A phenylalanine in a loop just ahead of a helix marks the site addressed here on the methanogenic corrinoid protein MtbC1. Around it lie hydrophobic side chains and many acidic ones. The binder was a nanobody, numbered sequentially along its chain, as was the target.

Target sequence: MTKEKMLKEIAENLVEMEPENVVKLCNEALNLGILPEEIIDNGLIAGMDEVGKLYEEEEYFVPEVLICADALYAGLDVVKPHITTEDATKPIKVVIGVVQGDTHDIGKIL

Starting nanobody: DVQLVESGGGLVQPGGSLRLSCAASESIFGVRSLAWYRQGPGEQRELVAVITSRGNTRYADSVKGRFTISRDNAKNMVYLLMSNLRPEDTAVYYCNRGFRAPWGQGTQVTVSS

Predicted starting complex, target first:
Amino acid sequence: MTKEKMLKEIAENLVEMEPENVVKLCNEALNLGILPEEIIDNGLIAGMDEVGKLYEEEEYFVPEVLICADALYAGLDVVKPHITTEDATKPIKVVIGVVQGDTHDIGKIL
Amino acid sequence: DVQLVESGGGLVQPGGSLRLSCAASESIFGVRSLAWYRQGPGEQRELVAVITSRGNTRYADSVKGRFTISRDNAKNMVYLLMSNLRPEDTAVYYCNRGFRAPWGQGTQVTVSS
């Protein structure tokens, strides 16, 4: 499986509310030597950006967004321990806020 | 936008149970995906439980193990079964699908001896 296909599968499984699959794919991506930053930015965050679009289009609602966020955090727990100071030139932070049941701050990178 | 209507609240003793219901005000709309919120006296509204159209659920830590959200697809109803109720569960309970949807009147739950 190519790097681009692996990252796409991570994003798609996040959108499909499959946290167990996201964890599995993140581990597989790490084992294939894909950089943790790429897994986060191009897999997990890319998936969450699509969730935001589905929410704006009223295809997804707050419940769906929250389960997708659970998948994001599950993937981050797998990937974050593999970030090194040599590989991290900027902090990777994901801020997820729930204000009155709303999560539109999901996916921000500081 | 579909209007959601909360019902099933009441007065109950500590340790008791209640089942709240959420339905669309018009019967032609299914209520498959929603979140339950509550607002206690002098408090901000907080998320309690969610259910997705696929049946995925998530609970606030304060209610895990005591509350169960469920859906009856035949009736297009979503329920919140509240067990082992405590005085701190006293609140107006609301159901809603997103931050842009209008809030209903809610249903009062009072837990008091």

All structures and outcomes were computed, and none rests on a binding measurement. Each candidate was built on, and compared with, the best design so far, termed the reference.

## Candidate 1: F99V

Binder F99, in CDR3, rested against target Y55. With F99V, the predicted complex seemed more loosely bound. No reliable pose emerged; valine may have been too short to replace the contact between the rings.

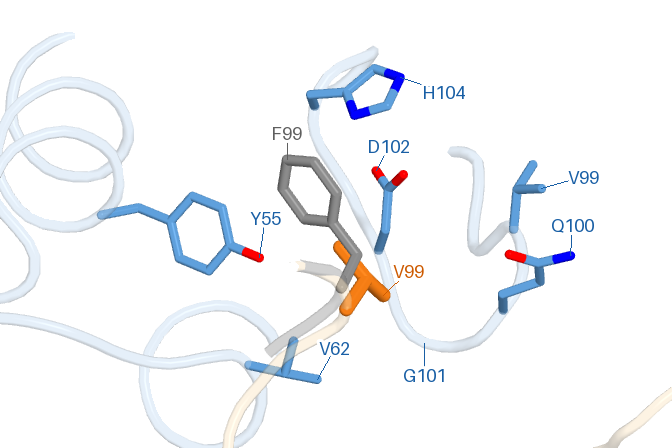
F99V overlaid on the earlier pose near target Y55 and V62, with the old side chain gray, the new one orange and target residues blue. Dashes in these pictures mark polar contacts in a single prediction; a bond that most other predictions lack is treated as absent in the text.

## Candidate 2: I51L and R100Y

Binder I51 (CDR2) grazed target P63, and binder R100 (CDR3) formed a salt bridge with target E56. The replacements left the binder about as sticky in the model, and neither was kept. L51 remained marginal, while Y100 lay against target T103 and binder F99 gained target V99. New packing may have offset the lost bridge.

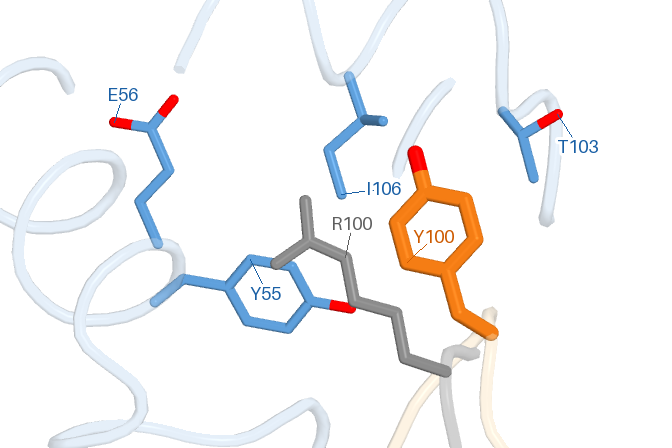
R100Y with target Y55, E56, T103 and I106.

## Candidate 3: R54K

Binder R54 (CDR2) paired with the charge of target E16, hydrogen-bonded to its backbone and lay against M17. Once R54K was introduced, the nanobody was predicted to bind more weakly. Its pose was uncertain. Lysine preserves the charge, so arginine's reach and broader hydrogen bonding probably mattered.

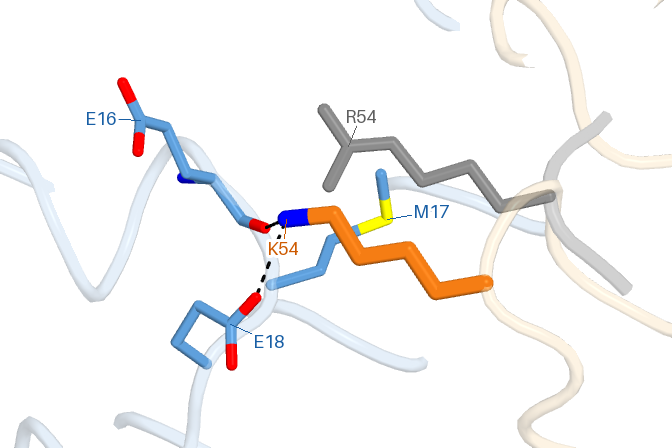
R54K with target E16, M17 and E18.

## Candidate 4: V31I

Binder V31 (CDR1) had no persistent contact with the target. Relative to the reference, V31I weakened the predicted association. The candidate could not be placed reliably, and the contacts offered no explanation.

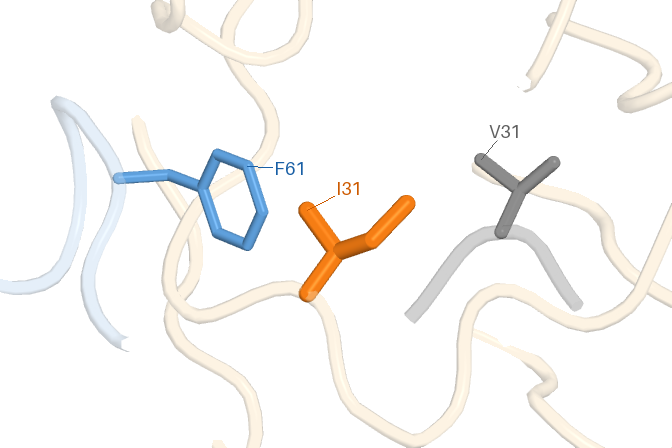
V31I overlaid on the earlier pose, with target F61.

## Candidate 5: N56Y and F99E

Binder N56 (CDR2) touched target I67, and binder F99 touched target Y55. With both replacements, the modelled complex seemed more tightly bound, and it became the reference.

The pose shifted. Y56 lay across target P19 and I67 and hydrogen-bonded to D70, a setting suited to a ring tipped with a hydroxyl. E99 nestled against target V62 and hydrogen-bonded to its backbone. Binder R32 gained target M17 and Y60, and binder S33 settled against E64. Binder T52 lost target P63 and E64, and binder S53 lost its backbone bond to E64. Either replacement, or both, could have produced the gain.

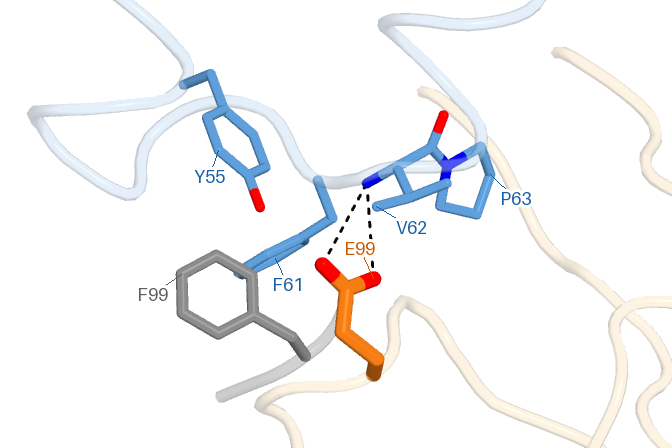
F99E with target Y55, F61, V62 and P63, the old binder overlaid on the new pose.

## Candidate 6: G98S

Binder G98 (CDR3) only brushed target F61 and P63. G98S made the binder much stickier in the prediction and was carried forward. S98 sat against the F61 ring. A small side chain probably filled space that glycine left empty, and may also have stiffened the loop.

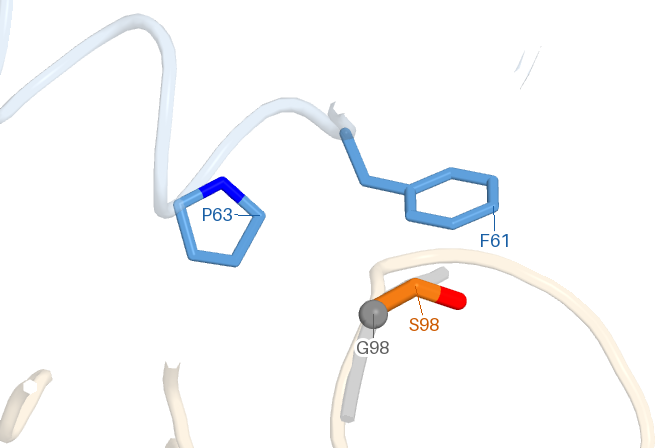
G98S with target F61 and P63.

## Candidate 7: R54I and E99S

In the reference, binder R54 now lay against target E18 in a salt bridge, and binder E99 bonded to the backbone of target V62. Once both were replaced, predicted binding became far weaker. No dependable pose was found. Isoleucine cannot form a salt bridge and serine was probably too short to reach V62, but the two effects were not separated.

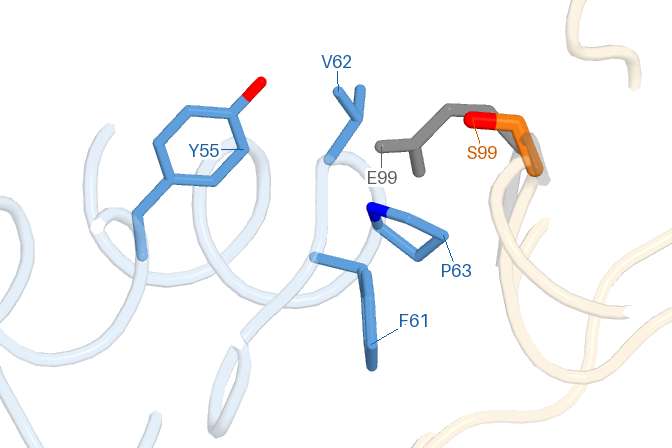
E99S overlaid on the earlier pose, with target Y55, F61, V62 and P63.

## Candidate 8: V31I and S33A

In CDR1, binder V31 still lacked a lasting contact, while S33 touched and hydrogen-bonded to target E64. Relative to the reference, the pair strengthened the computed association, and both were adopted.

I31 made no consistent contact either. A33 gave up the hydrogen bond and fitted against target P63 and E64, where a methyl group may suit the proline ring better than a hydroxyl. S33A was the likelier contributor, since V31I alone had fared worse, although on a different reference.

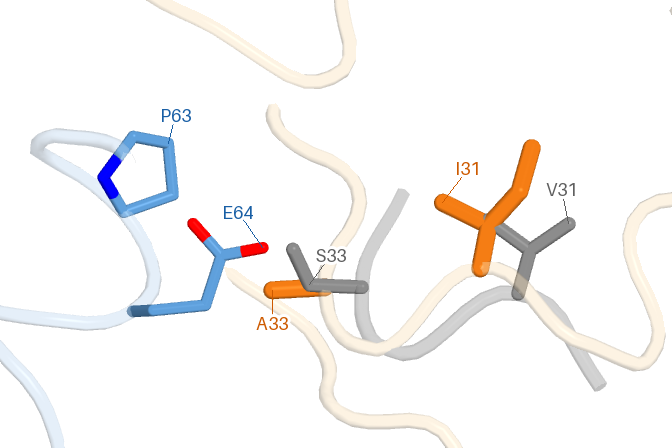
S33A and V31I, with target P63 and E64.

## Candidate 9: R97G and R100E

In CDR3, binder R97 skimmed target F61, P63 and E64, while R100 rested on F61 and now formed a salt bridge with E58. With these replacements, the predicted complex seemed far more loosely bound.

G97 only grazed E64. E100 still touched F61 but brought a negative charge close to E58. Binder L47 gained target P63 and binder E99 gained F61, but the R32–Y60 and S98–F61 contacts and the E99–V62 backbone bond disappeared. Charge repulsion, a more flexible loop, or both may have been responsible.

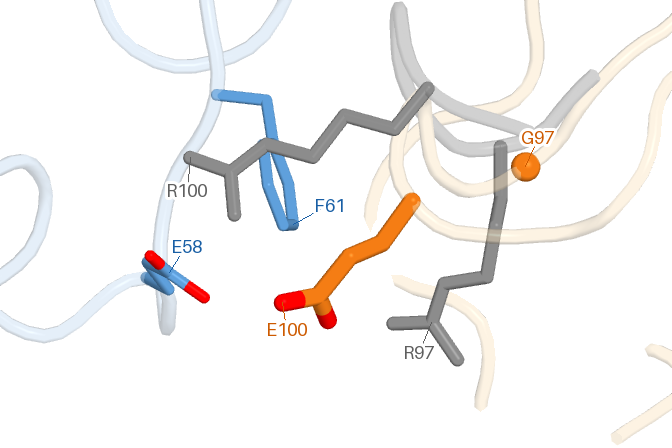
R100E and R97G with target E58 and F61, the old binder overlaid on the new pose.

## Candidate 10: R100Q

Binder R100 contacted target E58 and F61. R100Q left the modelled binder neither appreciably more nor less sticky, and the reference stood. Q100 held no stable contact, which suggested that the salt bridge contributed little and that its loss alone did not explain candidate 9.

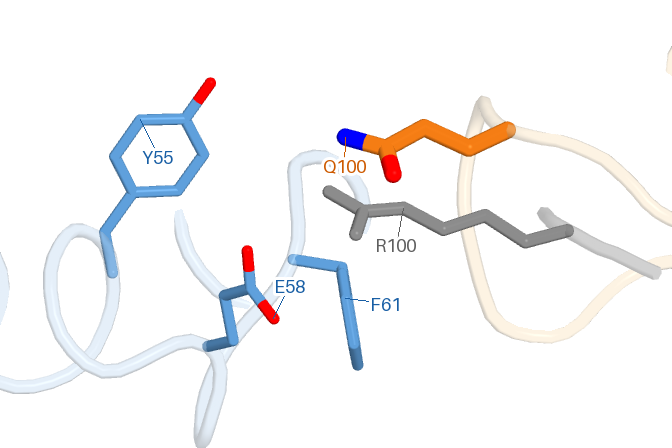
R100Q with target Y55, E58 and F61.

## Candidate 11: R32A

Binder R32 (CDR1) lay against target M17 and Y60. Once R32A was introduced, the nanobody was expected to bind much more weakly. A32 scarcely reached M17 and lost Y60. The long side chain probably supplied important packing, and its charge may also have suited the acidic surroundings.

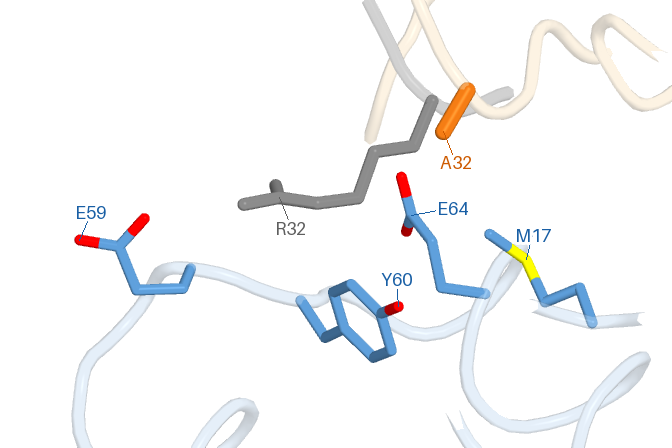
R32A with target M17, E59, Y60 and E64.

## Candidate 12: S98G

Binder S98 rested on target F61. Relative to the reference, S98G greatly weakened the predicted association. Glycine again only brushed F61 and P63. This mirrored candidate 6 and supported the value of a small side chain against the ring.

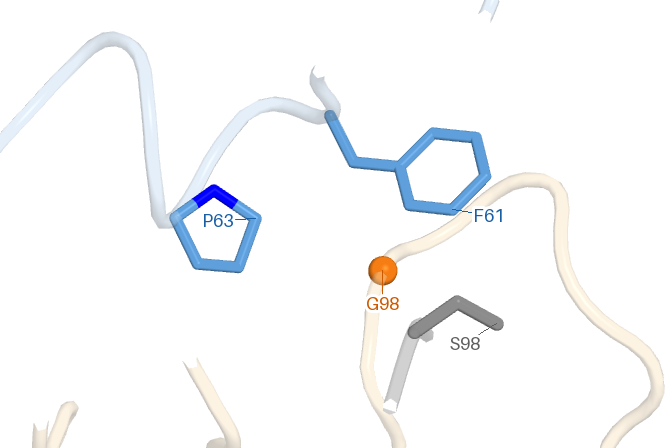
S98G with target F61 and P63.

## Candidate 13: Y56R and E99S

Binder Y56 engaged target P19, I67 and D70, and binder E99 engaged V62. With both replaced, the computed complex seemed far more loosely bound.

R56 kept P19, formed salt bridges with target E18 and E20 and hydrogen-bonded to the M17 backbone, but left I67 and D70. S99 merely grazed target D105, and binder T52 lost M17. The new charge pairs apparently could not make up for the lost packing and hydrogen bonds, though neither replacement was tested alone.

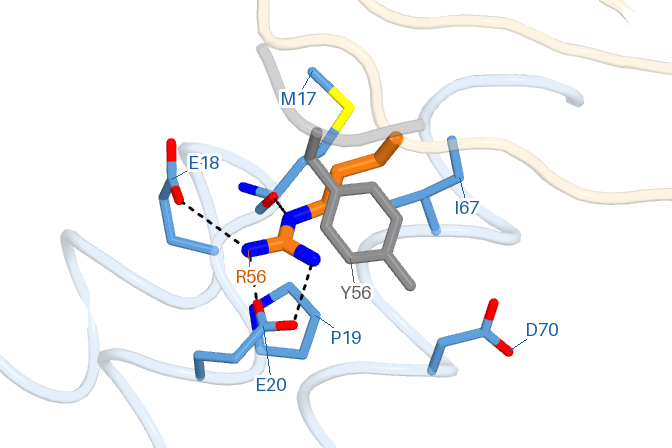
Y56R with target M17, E18, P19, E20, I67 and D70.

## Candidate 14: T52W and S98F

Binder T52 (CDR2) sat against target M17 and I67, and binder S98 against F61. The replacements rendered the binder much less sticky in the model. No trustworthy pose resulted. Either large ring may have crowded a space fitted to a small residue.

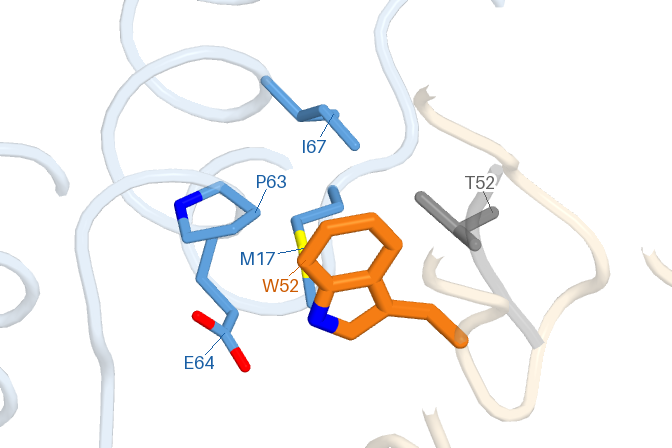
T52W with target M17, P63, E64 and I67.

## Candidate 15: R32F and S98L

Binder R32 touched target M17 and Y60, and binder S98 touched F61. Once both replacements were introduced, predicted binding became far weaker, and the pose was unresolved. Phenylalanine lacks arginine's flexibility and charge, and leucine may have been too bulky beside F61; either could account for the result.

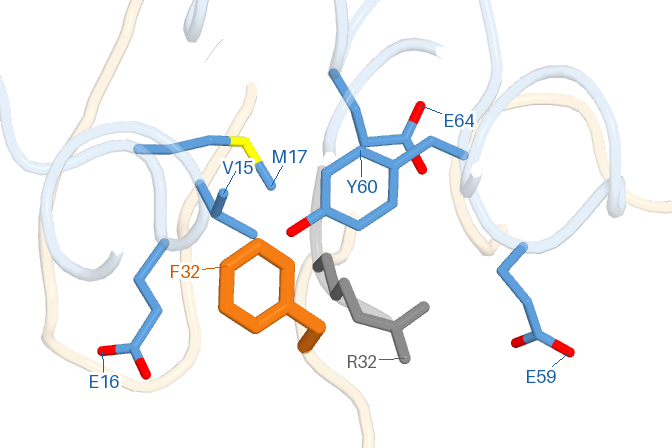
R32F with target E16, M17, E59, Y60 and E64.

## Candidate 16: V50I and E99R

Binder V50 (CDR2) lay against target P63 and I67, while binder E99 bonded to the V62 backbone. Relative to the reference, the pair sharply weakened the modelled association. The binder could not be positioned with confidence. Arginine cannot accept a hydrogen bond through its side chain as glutamate does, and isoleucine may have overfilled a close fit.

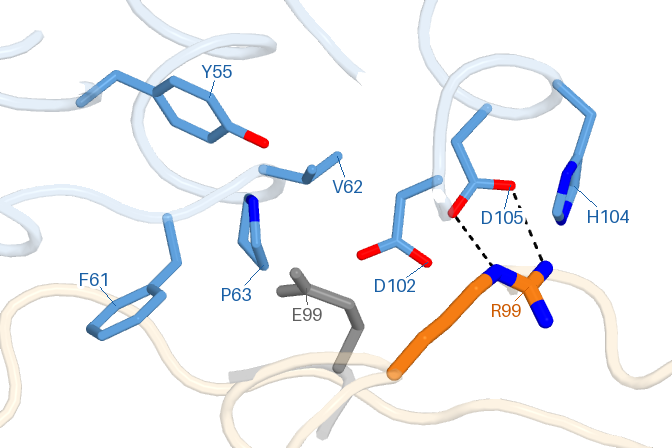
E99R with target Y55, F61, V62, P63 and D105.

## Final design and requirements of the site

Candidate 8 was the best overall, carrying V31I, S33A, N56Y, G98S and F99E. It was predicted to bind far better than the starting nanobody, with a confidently modelled interface.

Final sequence: DVQLVESGGGLVQPGGSLRLSCAASESIFGIRALAWYRQGPGEQRELVAVITSRGYTRYADSVKGRFTISRDNAKNMVYLLMSNLRPEDTAVYYCNRSERAPWGQGTQVTVSS

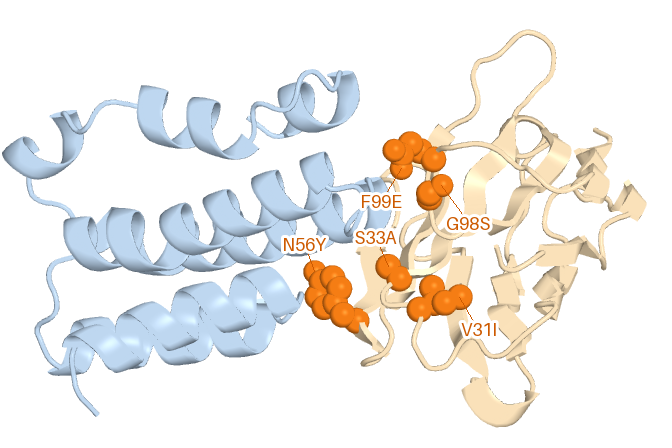
The final complex, with the target pale blue, the binder pale orange and side chains that differ from the start as orange spheres.

The predictions favored compact binder residues over the hydrophobic part of the site: A33, A35, V50 and T52 together covered target M17, P63, E64 and I67. The best-supported preferences were serine at binder position 98, against target F61, and the long arginine at 32, across target M17 and Y60. Tyrosine at 56, spanning target P19, I67 and D70, and glutamate at 99, bonded to the target V62 backbone, were favored as a pair. Binder R54 and R58 met target E18 and D70 with salt bridges, although R58 was never varied. Position 100 tolerated neutral glutamine.

The predictions argued against glycine at 98, alanine at 32 and, in the starting design, lysine at 54 or valine at 99. Less certainly, because the replacements came in pairs, they disfavored added bulk at 50, 52 or 98, loss of the glutamate at 99, and a negative charge near target E58. Despite the target's acidity, close fit appeared to count for more than additional positive charge.